Designing an antibody against an actinomycete carrier domain

A serine at the tip of a helix, offering both its hydroxyl and its backbone for hydrogen bonding, is the landmark of this site on a carrier domain-containing protein from Actinomycetes.

The target sequence was: MTAPEAQVDTELRPRVVEAMTEVIARLSERDGPVTEDMDMADELGLSSSLGLELLLEVEERLGVQIDVENMRTDELRTVGQLATFIASHCRPW

The starting antibody Fv was: VH: QVQLVQSGAEVKKPGASVKVSCKASGYTFTDSSINWVRQAPGQGLEWMGEILISSGITYYDEKFQGRVTMTRDTSISTAYMELSRLRSDDTAVYYCARSLLVIPLGADYWGQGTTVTVSS VL: DIQMTQSPSFLSASVGDRVTITCRASQSVRKGLAWYQQKPEKAPKRLIYKANILQSGVPSRFSGSGSGTEFTLTISSLQPEDFATYYCQQPLRLPPTFGQGTKLEIK

Computed backbone of the complex, before any changes:
């Protein structure tokens, strides 16, 4: 499997994880913590509308635009995997 | 290439049920949700519900709650929508449409549509 | 539910014209708005998502703008193949809702 290489912004990634977990916890109304290992579809039940709201909230909180055109869904199952994608595929607002 | 291929046209009498299938190919089915949207003749688009393929969790518009059931069979990459207690105003084209779960962008790929005619 | 209202419902224009269709949401949907094109007897095709991001493969004469409650779709130079019905959709809040549609007829 090959794809265009993108560099992970290691300073940004912890901020993305924090924003994502906080937003997912609020939007999904979960009783437990949201962790990087959790599968967004299987464990968190994110519908397409909840996923869109997550995207918009993260962009707003961090002041970034997320480039979703190069997203490969077979590598983006967990919160941590999406955080890595965001930290390598966004630009300052 | 992503494709969604739906089952063929159906003619039903009031009170019956219809089950429409939507077979996906060209992507990892479990990474998606399938939305069902219908369109009555000469009318606009009406969202009916969504099924998250991996978990099987469903969301239905209240208008259809109690009459609609959305399911999937991941072994054959197929989603289903069943509508019961059909009325003449359920006559429409029924579409399945894919959304990606991770960063949903709306429905990016649509099936060809399944015409369901409900008449006495 | 968030009501989406398009205007105009019907539009007749000539090849080469600049065409603008508007969509208003009854509550803010931020940038959570998509635009679809539907030709007769065909499934809808997404043109634009996140209010202003052009779907890959869609001609650059299509553009979107807006945020919150008011959005526009613009075709900068209308082509014969742009004859279709156009729908906006908010996919942000359950239930997702569509505008009533704008039928664009080429003179």
């Amino acid at each position: 499997m090959t794809a265009p290489e993108a560099q992970v912004d290691t300073e940004l990634r912890p901020r993305v994880v924090e924003a994502m977990t906080e937003v997912i916890a609020r939007l999904s109304e979960r009783d437990g913590p949201v962790t990087e290992d959790m599968d967004m579809a299987d464990e968190l039940g994110l519908s397409s509308s909840l996923g869109l709201e997550l995207l918009l909230e993260v962009e707003e909180r961090l002041g970034v635009q997320i480039d979703v055109e190069n997203m490969r869904t077979d590598e983006l199952r967990t919160v941590g995997q999406l955080a890595t994608f965001i930290a390598s595929h966004c630009r300052p607002w | 290439q992503v494709q969604l291929v739906q089952s063929g046209a159906e003619v039903k009498k009031p009170g019956a049920s219809v089950k429409v299938s939507c077979k996906a190919s060209g992507y990892t089915f479990t990474d998606s949700s399938i939305n069902w949207v219908r369109q009555a003749p000469g009318q606009g688009l009406e969202w009916m519900g969504e099924i998250l393929i991996s978990s099987g969790i469903t969301y239905y518009d209240e208008k259809f709650q109690g009459r609609v059931t959305m399911t999937r069979d991941t072994s054959i990459s197929t989603a289903y929508m069943e509508l019961s207690r059909l009325r003449s105003d359920d006559t429409a084209v029924y579409y399945c449409a894919r959304s990606l779960l991770v960063i949903p962008l709306g429905a990016d790929y649509w099936g060809q549509g399944t015409t369901v005619t409900v008449s006495s | 539910d968030i009501q989406m209202t398009q205007s105009p419902s019907f539009l007749s224009a000539s090849v080469g014209d600049r065409v603008t269709i508007t969509c208003r949401a009854s509550q803010s949907v931020r940038k959570g708005l998509a635009w679809y094109q539907q030709k007769p007897e065909k499934a809808p095709k997404r043109l634009i998502y996140k209010a202003n991001i052009l779907q890959s493969g869609v001609p650059s004469r299509f553009s979107g703008s807006g945020s919150g409650t008011e959005f526009t779709l613009t075709i900068s130079s209308l082509q014969p193949e742009d004859f279709a019905t156009y729908y906006c959709q908010q996919p942000l809040r359950l239930p997702p809702t569509f505008g009533q549609g704008t039928k664009l007829e080429i003179k």

All structures and binding effects described here were computed, and none was measured. Numbering runs sequentially along each chain. Antibody residues are marked heavy or light, and all others belong to the target.

That serine, S48, began hydrogen-bonded to heavy E50. Its helix presented L52, L56 and the acidic E53, E57, E59 and E60 toward the light chain, while D42 and R77 faced the heavy chain. Each round mutated the best design so far and was compared with it.

In round one, with heavy S33->Y + light K31->T, predicted affinity rose. The serine in heavy CDR1 had only grazed S48, whereas tyrosine lay against S47 and S48 and hydrogen-bonded to the backbone of L46 and S48. Light position 31 hardly reached L56 with either side chain. The tyrosine's reach is a plausible explanation, although the mutations were not tested separately. Both were carried forward.

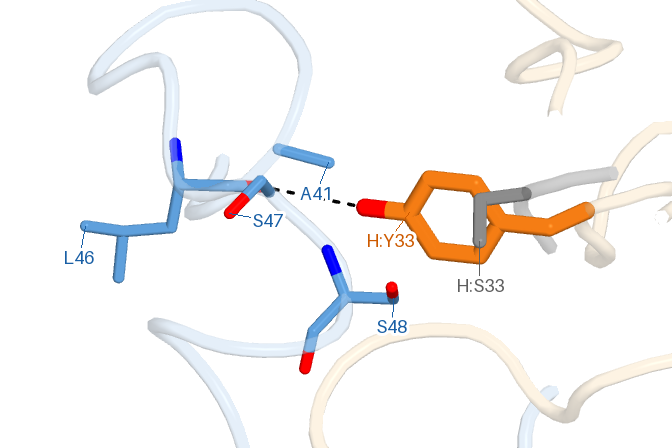
Heavy S33->Y, with the old side chain in gray, the new one in orange, and target L46, S47 and S48 in blue. In every panel, a dashed line is a polar contact in that particular model; the text follows the consensus of the predictions, so the two can differ.

Round two, light R30->H + light G32->S, was predicted to diminish binding sharply. The arginine in light CDR1 had formed salt bridges with E57 and E60, and the glycine had brushed L52 and L56. Histidine is shorter and mostly neutral, so it probably suited the glutamates less, but the mutant could not be placed reliably. The pair was dropped.

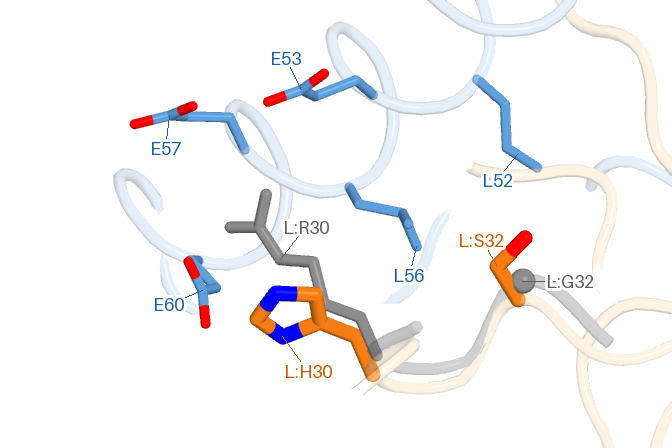
Light R30->H + light G32->S, shown with target L52, L56, E57 and E60.

Next came heavy Y33->A + heavy L100->P, and predicted affinity fell. Alanine removed the ring beside S47 and S48, while proline replaced a leucine resting on T73 and may have distorted heavy CDR3. With no trustworthy structure of the mutant, both explanations remained guesses. Neither mutation was kept.

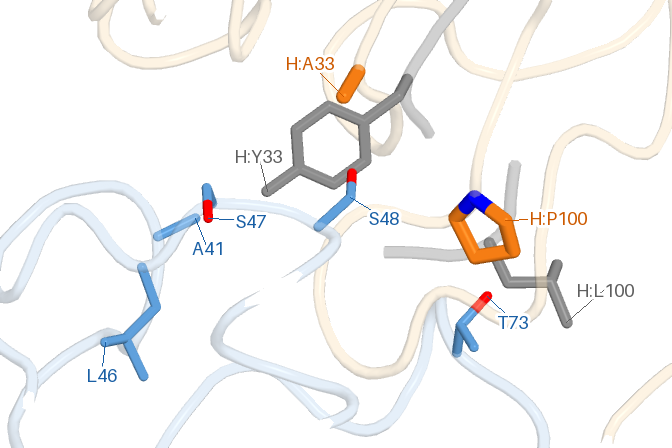
Heavy Y33->A + heavy L100->P, shown with target S47, S48 and T73.

Heavy S54->G + light L54->W left predicted affinity about the same in round four. Glycine gave up the serine's hydrogen bond to D42, and tryptophan found no stable partner where leucine had skimmed E69. That hydrogen bond therefore seemed dispensable, at least in this pairing. The best design so far stayed as it was.

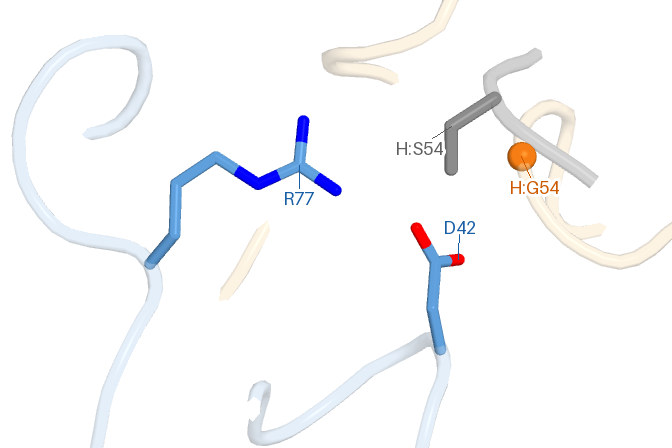
Heavy S54->G, shown with target D42 and R77.

Round five made a single mutation, light L94->N, and predicted affinity increased. The leucine in light CDR3 had simply leaned on S49, but asparagine hydrogen-bonded to it. Across the interface, heavy S55 also gained a hydrogen bond to D42. An amide probably suited the hydroxyl of S49 better than a hydrocarbon did, and the asparagine was retained.

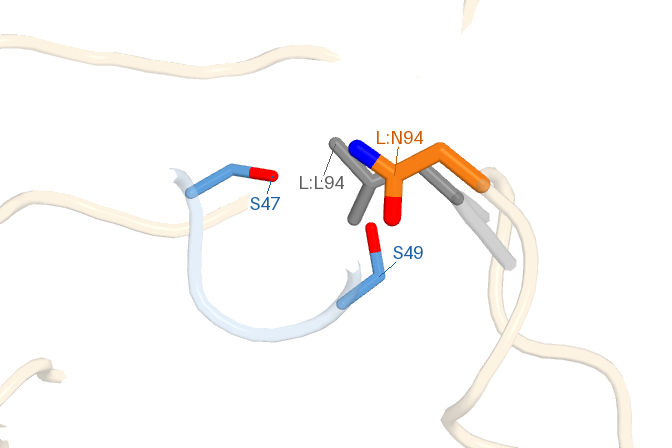
Light L94->N, shown with target S47 and S49.

The design with heavy S54->R + light R30->W was expected to be a weaker binder. The new heavy-chain arginine formed salt bridges with D39 and D42 but came close to the positive R77. Tryptophan preserved contact with L56 and E57 while losing the charge pairing with E57 and E60. Either repulsion or lost attraction could have been responsible, and both mutations were discarded.

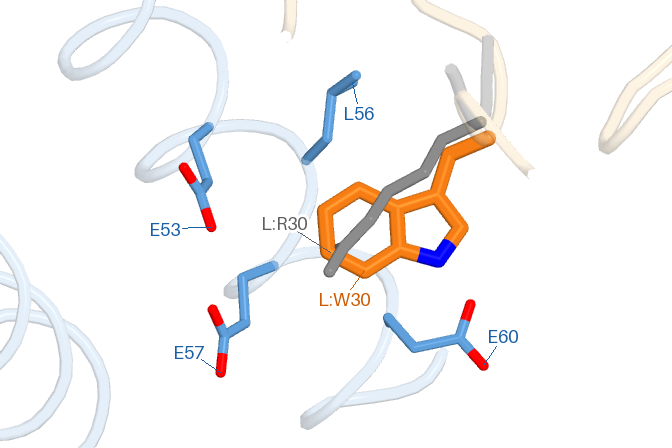
Light R30->W, shown with target L56, E57 and E60.

In round seven, heavy D31->I + heavy V102->L, predicted affinity decreased. Isoleucine traded the aspartate's salt bridge with R77 for nonpolar contact with the acidic D74, seemingly a poor exchange. Leucine still met M40 and L76, as valine had, but touched R77 in place of L82. The effects could not be separated, and the pair was set aside.

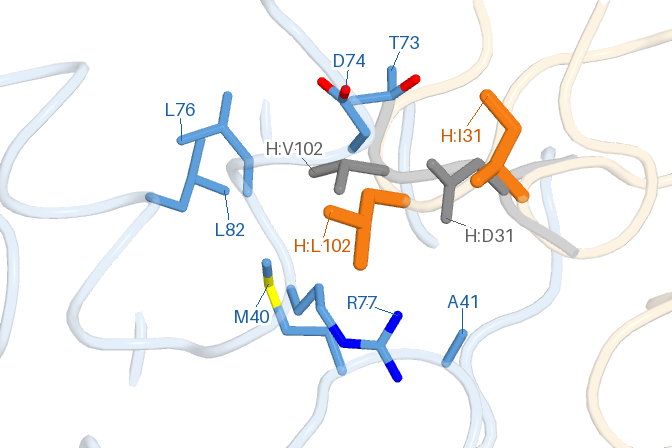
Heavy D31->I + heavy V102->L, shown with target M40, D74, L76, R77 and L82.

With heavy E50->N alone, predicted affinity fell steeply. This glutamate in heavy CDR2 had hydrogen-bonded to both the side chain and the backbone of S48. A carboxylate suits the start of a helix, where backbone amides lack partners, and the shorter, neutral asparagine probably could not substitute. No dependable bound structure emerged for the mutant, and glutamate stayed.

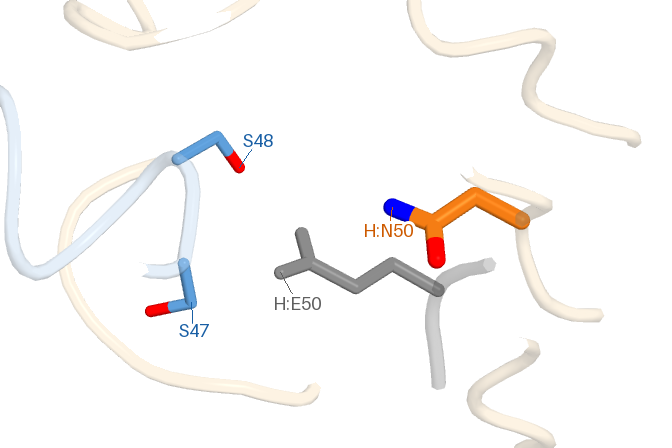
Heavy E50->N, shown with target S47 and S48.

Round nine, heavy L101->W + light R30->Y, was expected to give a much weaker binder. Where leucine had touched R77, tryptophan spread over A41, T73 and L76 as well, but heavy D31 lost its salt bridge with R77 and sat near the like-charged D74. Tyrosine lay against L56 and E60 without the arginine's salt bridges. Extra packing apparently did not repay the lost charge pairs, and neither mutation survived.

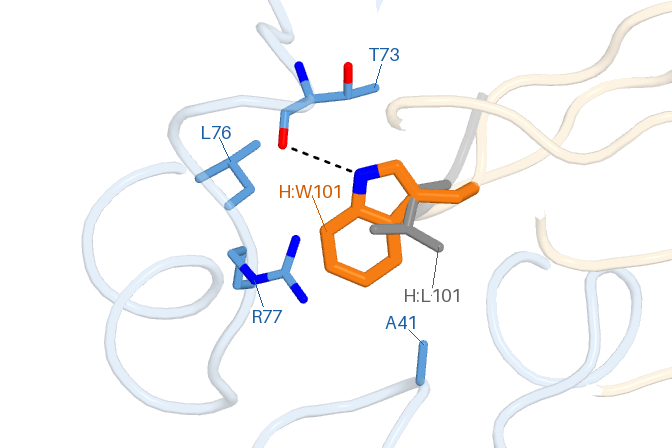
Heavy L101->W, shown with target A41, T73, L76 and R77.

After light I53->M, predicted affinity decreased greatly. The isoleucine in light CDR2 had rested against E69, while methionine scarcely reached Q65. Nearby, light K50 shifted from V68 to L56 and the backbone of I66, and light L92 lost contact with L56. The branched side chain may have steadied this edge, though the contacts did not fully explain so large an effect. Isoleucine was kept.

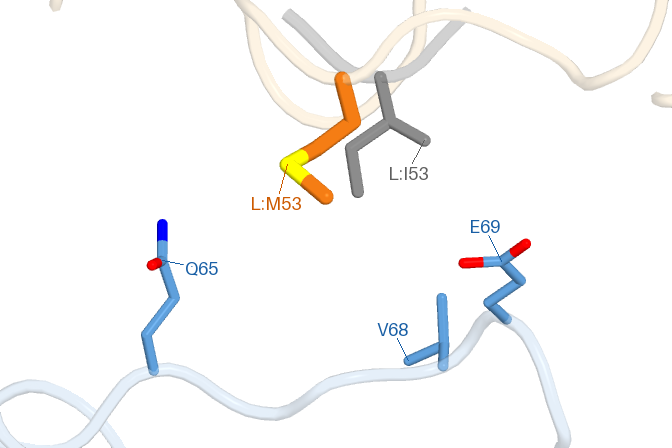
Light I53->M, shown with target Q65, V68 and E69.

Round eleven combined heavy L101->R + light G32->S and was predicted to diminish binding severely. Arginine paired with D39 and D42 but put a positive charge beside R77, against which leucine had nestled, and heavy V102 lost contact with L76. Serine pressed on L52, which glycine had only brushed. Repulsion or crowding may have contributed, and the pair was rejected.

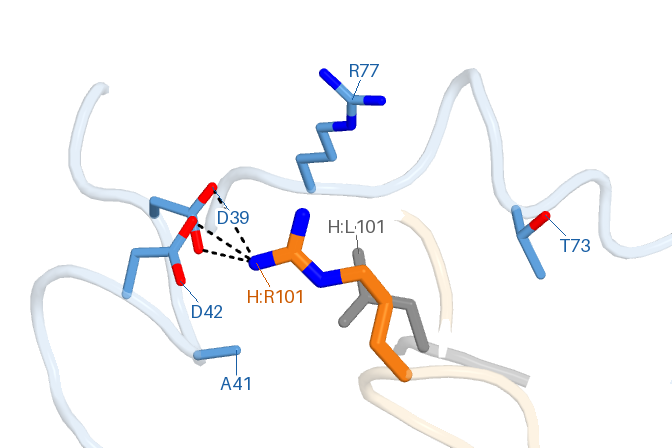
Heavy L101->R, shown with target D39, D42 and R77.

With heavy P104->T, predicted affinity was essentially unchanged. Threonine sat against S48 as proline had, suggesting that the ring was not essential at this point in heavy CDR3. The best design so far kept its proline.

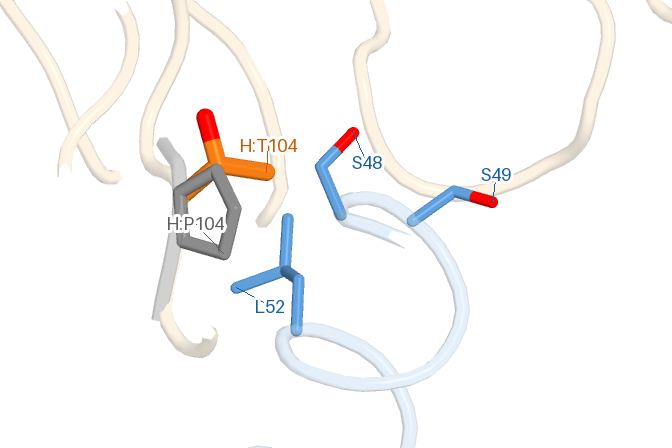
Heavy P104->T, shown with target S48, S49 and L52.

Round thirteen, heavy V102->T + heavy L105->G, was predicted to boost binding. Valine had contacted M40, L76 and L82, and threonine held on to L76 alone. Glycine gave up the leucine's packing against L52 and V68, retaining just a faint touch on L52. These thinner contacts did not explain the gain, though heavy CDR3 may have settled with less strain. Both mutations were carried forward.

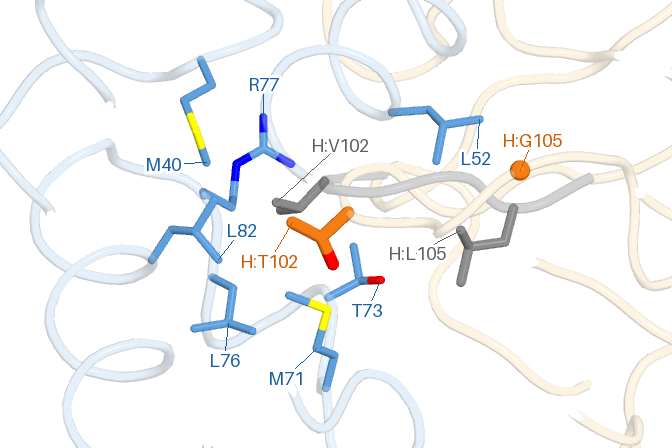
Heavy V102->T + heavy L105->G, shown with target M40, L52, L76 and L82.

Heavy Y33->I + heavy L52->I followed, and predicted affinity fell. Heavy I33 still touched S48 but could not make the tyrosine's hydrogen bonds to the target backbone. Heavy I52 loosened the leucine's contact with A41 and D42, and heavy S55 lost its hydrogen bond to D42. The missing polar contacts were a likely cause, and neither mutation was adopted.

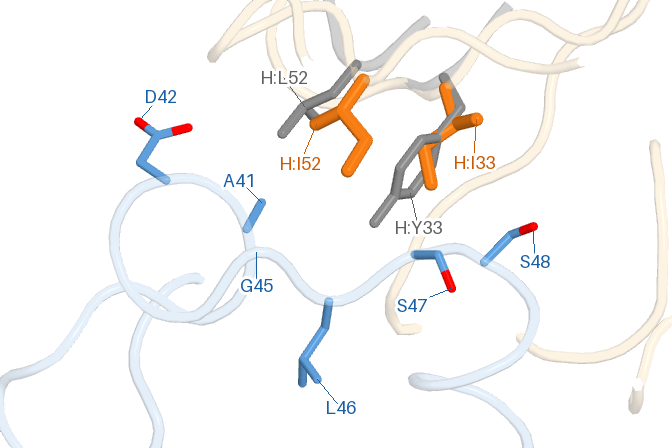
Heavy Y33->I + heavy L52->I, shown with target A41, D42, L46 and S48.

In round fifteen, heavy I57->L + light L92->H was expected to make a weaker binder. Heavy position 57 remained marginal, and histidine covered L52, E53 and L56 as leucine had. The cost may have been indirect, since heavy L52 and heavy S55 lost their hold on D42, and light R30 its salt bridge with E57. The pair was dropped.

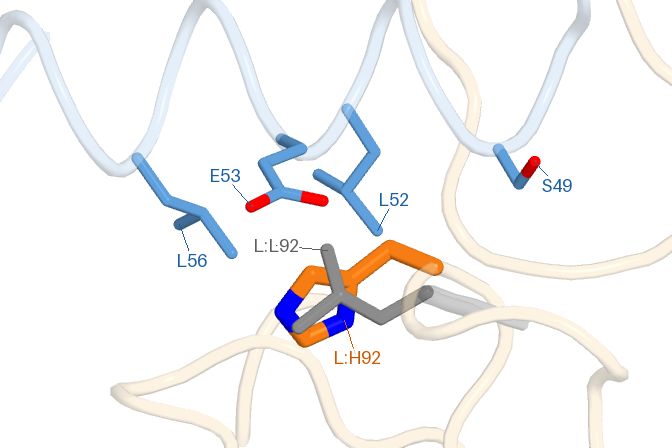
Light L92->H, shown with target L52, E53 and L56.

The overall best design came from round thirteen and carried heavy S33->Y + heavy V102->T + heavy L105->G + light K31->T + light L94->N. Its predicted affinity was far above that of the start, and its interface was modelled with confidence.

Its sequence was: VH: QVQLVQSGAEVKKPGASVKVSCKASGYTFTDSYINWVRQAPGQGLEWMGEILISSGITYYDEKFQGRVTMTRDTSISTAYMELSRLRSDDTAVYYCARSLLTIPGGADYWGQGTTVTVSS VL: DIQMTQSPSFLSASVGDRVTITCRASQSVRTGLAWYQQKPEKAPKRLIYKANILQSGVPSRFSGSGSGTEFTLTISSLQPEDFATYYCQQPLRNPPTFGQGTKLEIK

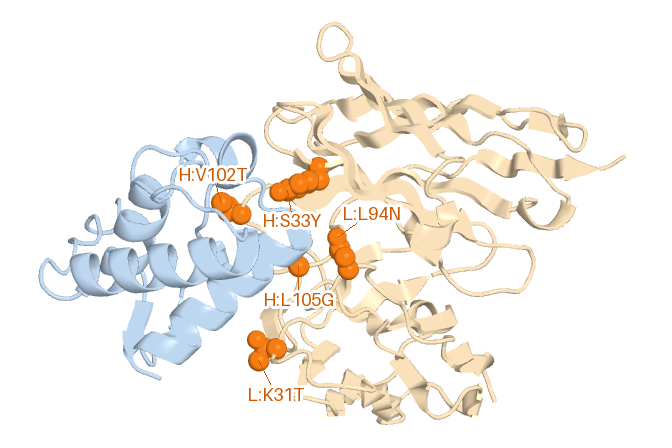
The final complex, with the target in pale blue, the antibody in pale orange and the mutated side chains as orange spheres.

The predictions favored polar partners around the helix tip: glutamate at heavy 50 for S48, tyrosine at heavy 33 for the nearby backbone, and asparagine at light 94 for S49. Along the helix, the favored design set positive light R30, light K50 and light R93 against the glutamates, and nonpolar light P91 and light L92 against L52. At the edges, the predictions preferred isoleucine at light 53 beside E69 and, in paired mutations, aspartate at heavy 31 for R77 and threonine with glycine at heavy 102 and 105.

They disfavored giving up the hydrogen bonds to S48. On the evidence of paired mutations, they also argued against aromatic replacements for light R30, serine at light 32, tryptophan at heavy 101, and arginines that reached D39 and D42 at the price of approaching R77.